The target is YigI, a medium/long-chain acyl-CoA thioesterase from Enterobacterales. Its site is a surface of β-strands and nearby loops, where hydrophobic side chains lie among charged ones. The binder is a 64-residue minibinder that meets it with two helices. All structures are computed, and every verdict on binding comes from a predicted interface, not a measurement.

Target sequence: MSATLLTPEAALQLVGEIFVYHMPFNRALGLELERYEKEYAQLAFNNQPTLVGNWAQSILHGGAIASALDVAAGLVCVGSTLTRHDSITEEELRQRLSRMGTIDLRVDYLRPGRGQRFTASSTLLRAGNKVAVARVELHNEEQVYIASATATYMVG

Starting binder: SDEEEKEFLEEIADDFFDLADDMYEEYLENANDGELAAYYYRLFRIFLSLFIRLPDYIEARFDQ

In silico complex, binder last:
């Protein structure tokens, strides 16, 4: 019995759905996938009471910021790695994905997380046999640069 | 020239990434030897840091 092969585009779509819409924590953040390409990912989310750290000013909790950056970095590191080849079965994709994960995330908090809607964008820096590195940035709806991160992901 | 120097430094950054990738593999392969695993993980962290920070230097030096 043969397994269905996924094109690179279908593989990215599946990874995006798993990460953004099927993982309970990421759904609780209210993440929305706006763009997902081999070496670029873009997420967005709205401010909401559960994400606030500074109650009086509706400023995002640092952990919410870090979580959004981590998901965006993971998308690009995983996506670039899993689409390195022409095709992959869904079974193989899920098996490889189960062995991947964040090694570290270093966040620079540049400005308070003020705003109503935030965008986390990630770009692949390098992908090797065992690790991949991504750069991620968070902006609000007025394009204020709130935070940046460098993430290292286990991919092999 | 500045172009040659920039390209050379970019090559060095790539070498640091390759070393970091290799050290992470060694870390995984030696997970059962705590001291050796810690040694390779530390080297991994060092080379990774150099790869991450060298582009900042390059930008400051050449993209003013």
């Amino acid at each position: 019995m043969s397994a269905t092969l996924l094109t690179p585009e279908a593989a990215l779509q599946l990874v995006g759905e798993i990460f953004v819409y099927h993982m309970p924590f990421n759904r609780a953040l209210g993440l929305e996938l706006e763009r997902y390409e081999k070496e670029y990912a873009q997420l967005a989310f709205n401010n909401q009471p559960t994400l606030v750290g500074n109650w009086a000013q509706s400023i995002l909790h640092g952990g919410a910021i870090a979580s959004a950056l981590d998901v965006a970095a993971g998308l690009v590191c995983v996506g670039s790695t899993l689409t390195r080849h022409d095709s992959i079965t869904e079974e193989e994709l899920r098996q490889r994905l189960s062995r991947m994960g964040t090694i570290d995330l270093r966040v620079d908090y540049l400005r308070p997380g003020r705003g109503q809607r935030f965008t986390a964008s990630s770009t692949l820096l390098r992908a090797g046999n065992k690790v991949a590195v991504a750069r991620v940035e968070l902006h609000n709806e007025e394009q204020v640069y709130i935070a940046s991160a460098t993430a290292t992901y286990m991919v092999g | 020239s500045d172009e040659e120097e920039k390209e050379f430094l970019e090559e060095i950054a790539d070498d640091f990434f390759d070393l970091a990738d290799d050290m992470y593999e060694e870390y995984l392969e030696n997970a059962n030897d705590g001291e050796l695993a810690a040694y390779y993980y530390r080297l991994f962290r060092i080379f990774l840091s150099l790869f991450i920070r060298l582009p900042d230097y390059i930008e400051a030096r050449f993209d003013q």

Each mutant is made from, and compared with, the working design, meaning the best so far. All edits are to the binder.

What happens with D21E and R45Y? The mutant ranks far lower, and no reliable binding pose emerges. In the working design, D21 on helix 1 hydrogen-bonds to the backbone of target N129, K130 and V131, while R45 on helix 2 forms a salt bridge with target D104. Glutamate may overreach that backbone, and tyrosine lacks the charge for the bridge. Either could be responsible.

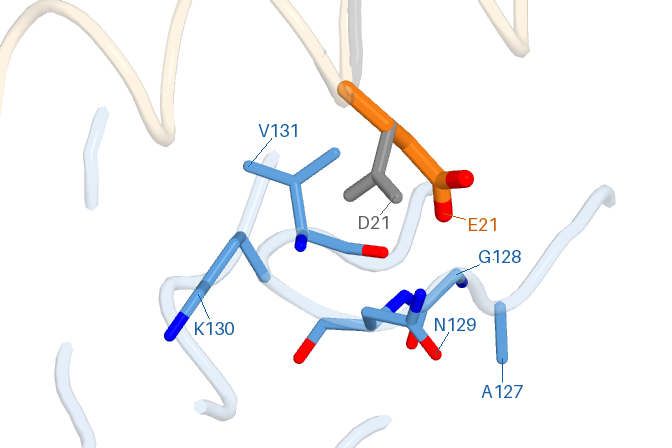
D21E overlaid on the earlier pose beside target residues A127 to V131, with the old side chain gray, the new one orange and the target blue. Throughout, dashed lines are the polar contacts of just the one model drawn; the description keeps to bonds found in a majority of the models.

How do F17Q and Y24M fare? Predicted affinity decreases sharply, and the model cannot place the binder with confidence. Binder F17 normally lies against target R126, A127, G128, V131 and V133, and Y24 against target I103, V131 and M154. Replacing both helix 1 rings with flexible chains probably removes much of the fit.

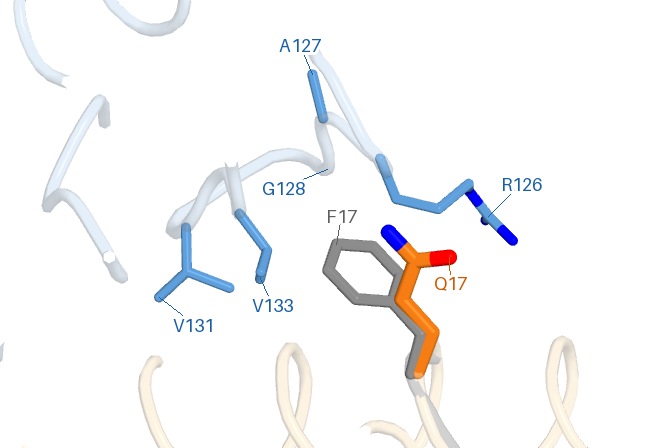
F17Q overlaid on the earlier pose, near target R126, A127, G128, V131 and V133.

What about Y24I with R45K? This is a poorer predicted binder. K45 keeps the salt bridge to target D104, but I24 touches only target K130 and V131, losing I103 and M154. Although binder L28 now meets M154, the shorter reach at 24 is the likelier cause.

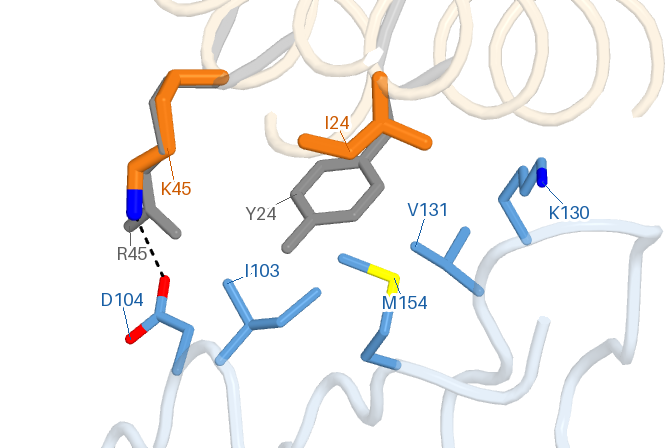
Y24I and R45K with target I103, D104, K130, V131 and M154.

What follows from F17M, E25Q and R53K? The mutant is expected to be a much weaker binder, with no dependable pose. Binder R53 has no stable contact to lose, whereas E25 rests against target K130. Methionine may be a poor substitute for the flat ring at 17, though the lost charge at 25 could also matter.

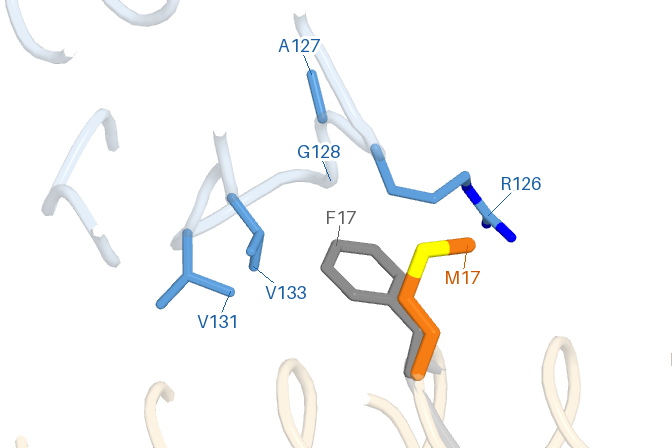
F17M overlaid on the earlier pose, near target R126, A127, G128, V131 and V133.

Do D14E and L28I make a difference? The ranking is about the same. On helix 1, E14 preserves the salt bridge to target R126, and I28 gives up only a glancing contact with target K130. Neither edit is kept.

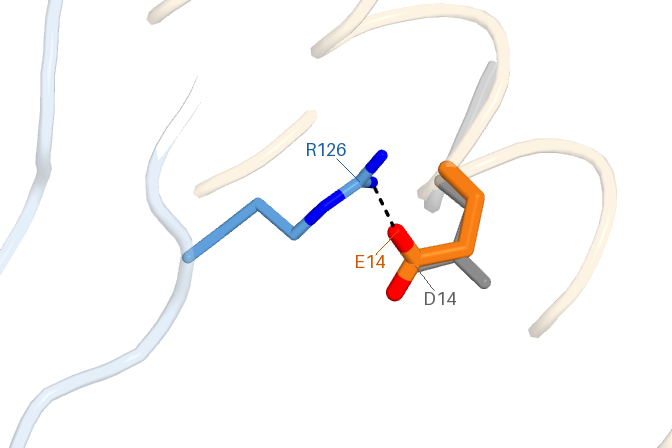
D14E beside target R126.

And D14E combined with D21E? This mutant ranks far lower and has no trustworthy pose. Since D14E is tolerated alongside L28I, suspicion falls on D21E. Aspartate's short side chain probably holds its carboxylate at just the distance needed by the backbone of target N129 to V131.

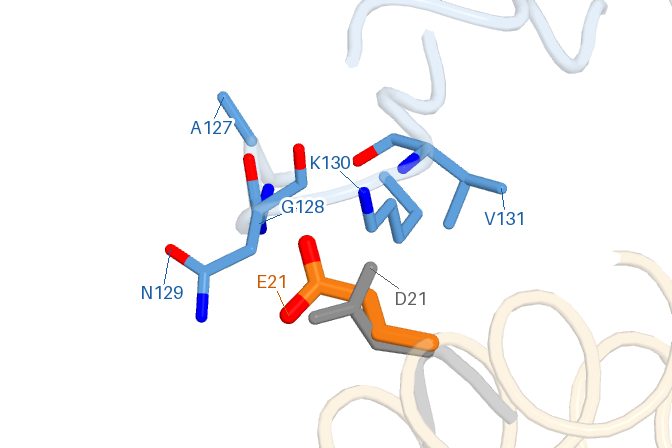
D21E overlaid on the earlier pose, near target A127 to V131.

What do D14F, L28Q and Y39A bring? Predicted affinity increases, and this becomes the working design. F14 trades the salt bridge for packing against target R126, plausible because an aromatic ring can lie along an arginine side chain. Q28 replaces leucine's slight contact with a hydrogen bond to the backbone of target G156. Position 39, on helix 2, has no lasting contact before or after. The gain cannot be assigned to any one edit.

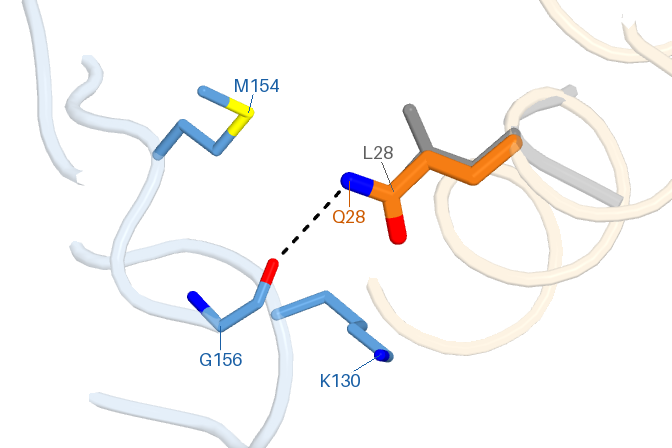
L28Q with target K130, M154 and G156.

Where do Y24F and P55S lead? The mutant is a better predicted binder, so both edits enter the working design. F24 meets the same target residues as tyrosine, I103, K130, V131 and M154, suggesting that the hydroxyl is dispensable. Unlike proline, S55 brushes target L125 and R135, and binder D56 and E59 gain salt bridges to R135. Removing proline may let this part of helix 2 settle closer, but the edits are not tested separately.

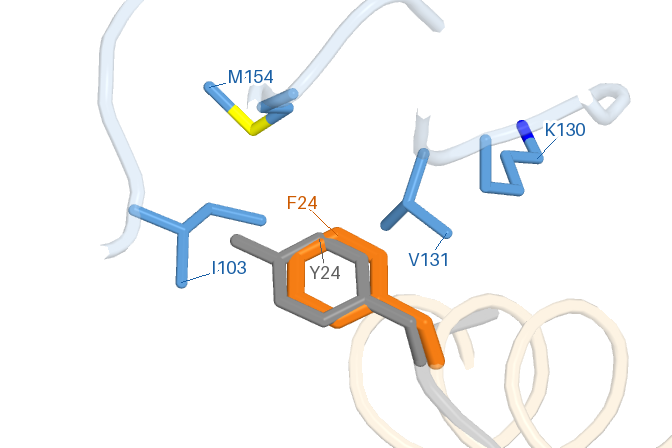
Y24F with target I103, K130, V131 and M154.

What is the effect of F14D, F17Y and Q28Y? Predicted affinity drops steeply. D14 restores the salt bridge to target R126. Y17 hydrogen-bonds to the backbone of target G128 and V131 but no longer packs against V131, and binder D21 loses its packing on target K130. Y28 exchanges the bond to target G156 for contact with M154. The added hydroxyl at 17 may disturb a close fit, although two earlier edits are undone as well.

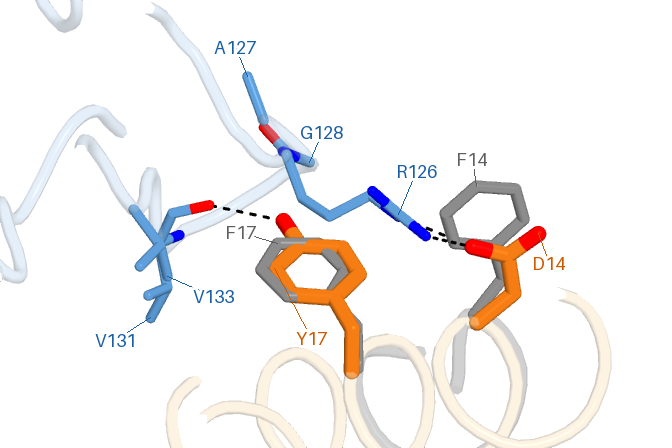
F17Y and F14D with target R126, A127, G128, V131 and V133.

How does the design respond to S1G, K6R and E26K? Predicted affinity is essentially unchanged. These positions, at the binder's N-terminus and on helix 1, make no consistent target contact in either form. The working design stays.

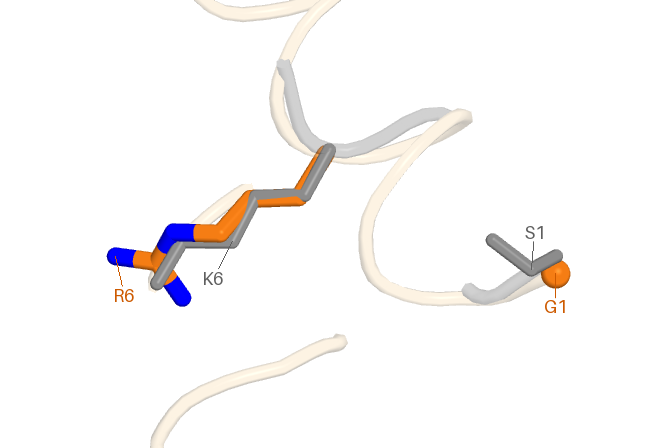
S1G and K6R, with no target residue close enough to draw.

What comes of Y27K, I46E and E59R? The mutant ranks about level and is not adopted. Binder positions 27 and 46 remain outside the interface. R59 loses the salt bridge to target R135 and packs against it despite their like charges, while forming a bridge to target E137 that may compensate.

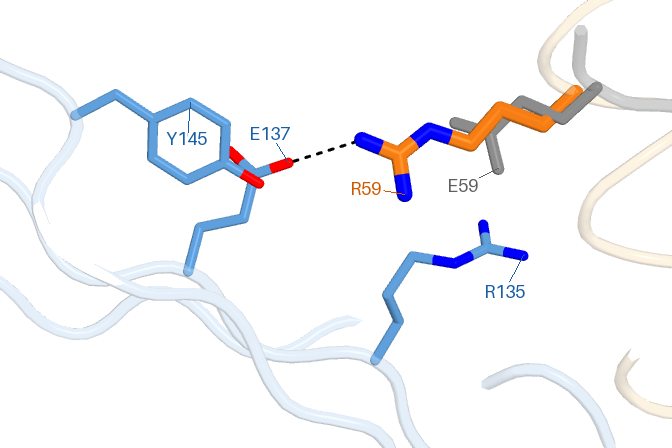
E59R with target R135, E137 and Y145.

How do F17S, F24E and E25D compare? The result is a far poorer predicted binder, for which no convincing pose is found. Serine leaves little to cover target V131 and V133, glutamate brings charge to the hydrophobic patch at target I103 and M154, and aspartate shortens the reach toward target K130. Losing both rings is the likeliest explanation.

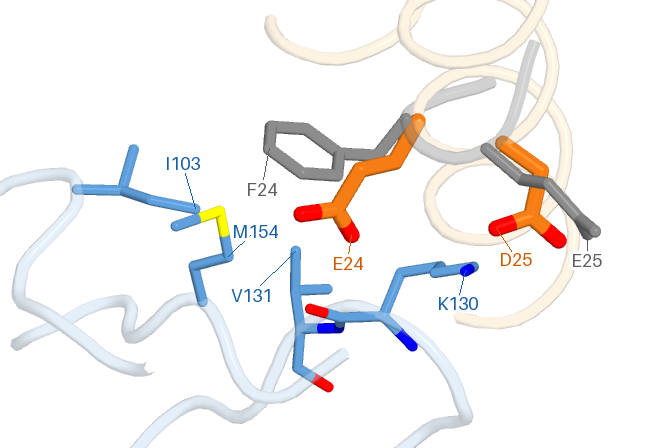
F24E and E25D overlaid on the earlier pose, near target I103, K130, V131 and M154.

What if E11N accompanies Y27K and E59R? The ranking hardly moves, and the edits are left behind. Binder positions 11 and 27 do not engage the target. R59 again lies against target R135, now without a bridge to E137, so compensation seems unnecessary.

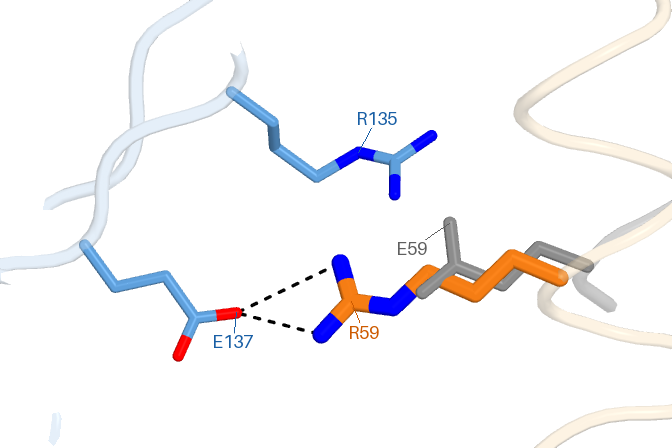
E59R near target R135 and E137.

What about F8A with E59R? Predicted affinity again holds steady, and the working design is retained. Binder position 8, on helix 1, has no regular target contact with either residue, and R59 sits beside target R135 as before. The E59 salt bridge appears to contribute little.

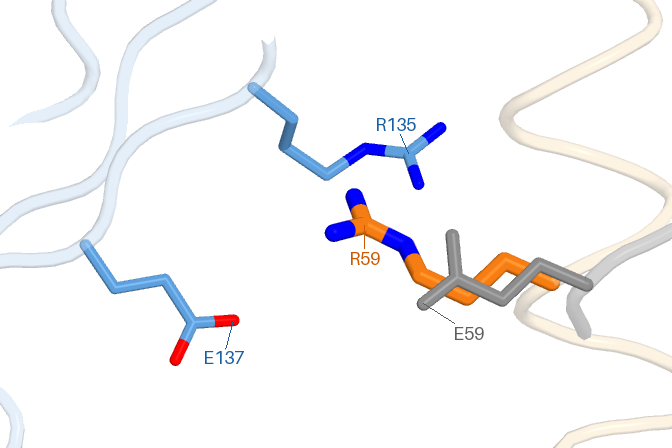
E59R with target R135 and E137.

What do F24V and F51I do? A much weaker binder is expected. V24 retains target K130, V131 and M154 but misses I103. On helix 2, F51 lies against target L125, R126 and V133, whereas I51 holds no contact. Binder E59 also comes near the like charge of target E137. Hydrophobicity without a ring's reach seems insufficient at one or both positions.

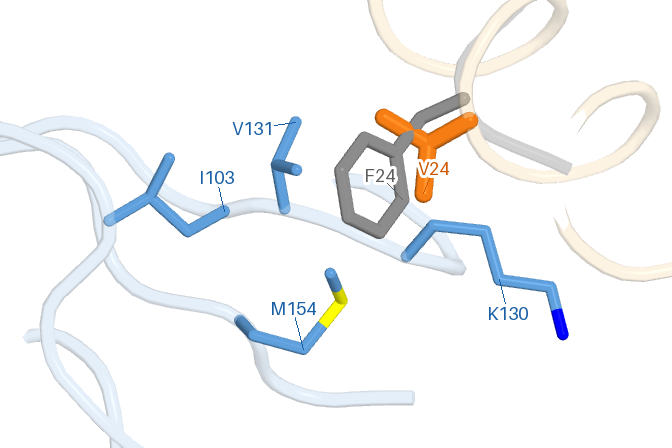
F24V with target I103, K130, V131 and M154.

What happens with R45W and F51R? The mutant ranks far lower, and its placement on the target is uncertain. Tryptophan cannot form the salt bridge to target D104, and arginine would put positive charge beside target R126 and hydrophobic L125 and V133. Either or both could explain the drop.

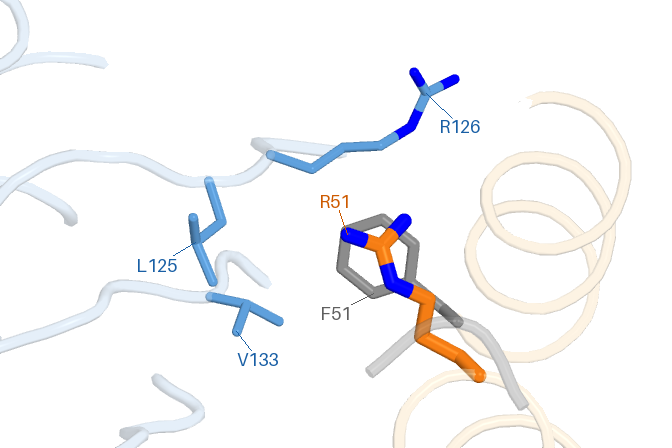
F51R overlaid on the earlier pose, near target L125, R126 and V133.

The best design overall carries D14F, Y24F, L28Q, Y39A and P55S. It ranks far higher than the starting binder, and its interface is predicted with confidence.

Final binder: SDEEEKEFLEEIAFDFFDLADDMFEEYQENANDGELAAAYYRLFRIFLSLFIRLSDYIEARFDQ

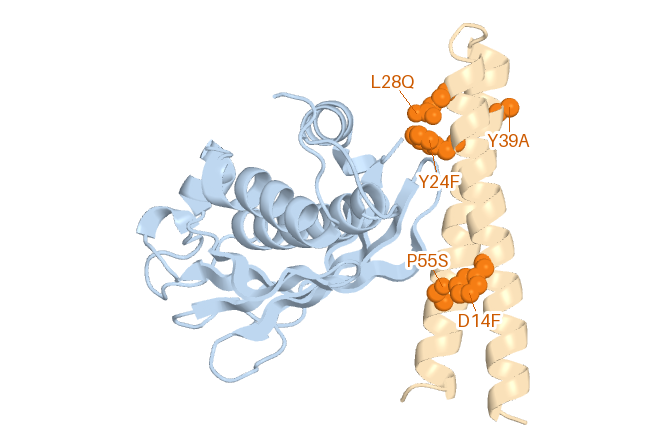
The final complex, with the target pale blue, the binder pale orange and side chains that differ from the start as orange spheres.

The predictions favor a binder that covers YigI's hydrophobic strand surface with aromatic rings: F17 over target V131 and V133, F24 reaching I103 and M154, and F51 against L125 and R126. Binder F44, L48 and I52 complete this face, though they are never varied. They also favor a short aspartate at 21 for the target's loop backbone, and a positive residue at 45 facing target D104.

At the edges, the preferred design has F14 against target R126, Q28 bonded to G156, and serine instead of proline at 55, with D56 near target R135, though each arises only in combination with other changes. Position 59 accepts either charge, and the edits tested away from the interface seem to matter little. The changes to avoid, judging from mutants with several edits, are lengthening D21, adding a hydroxyl at 17, removing the charge at 45, and replacing the rings at 17, 24 or 51 with aliphatic, polar or charged side chains.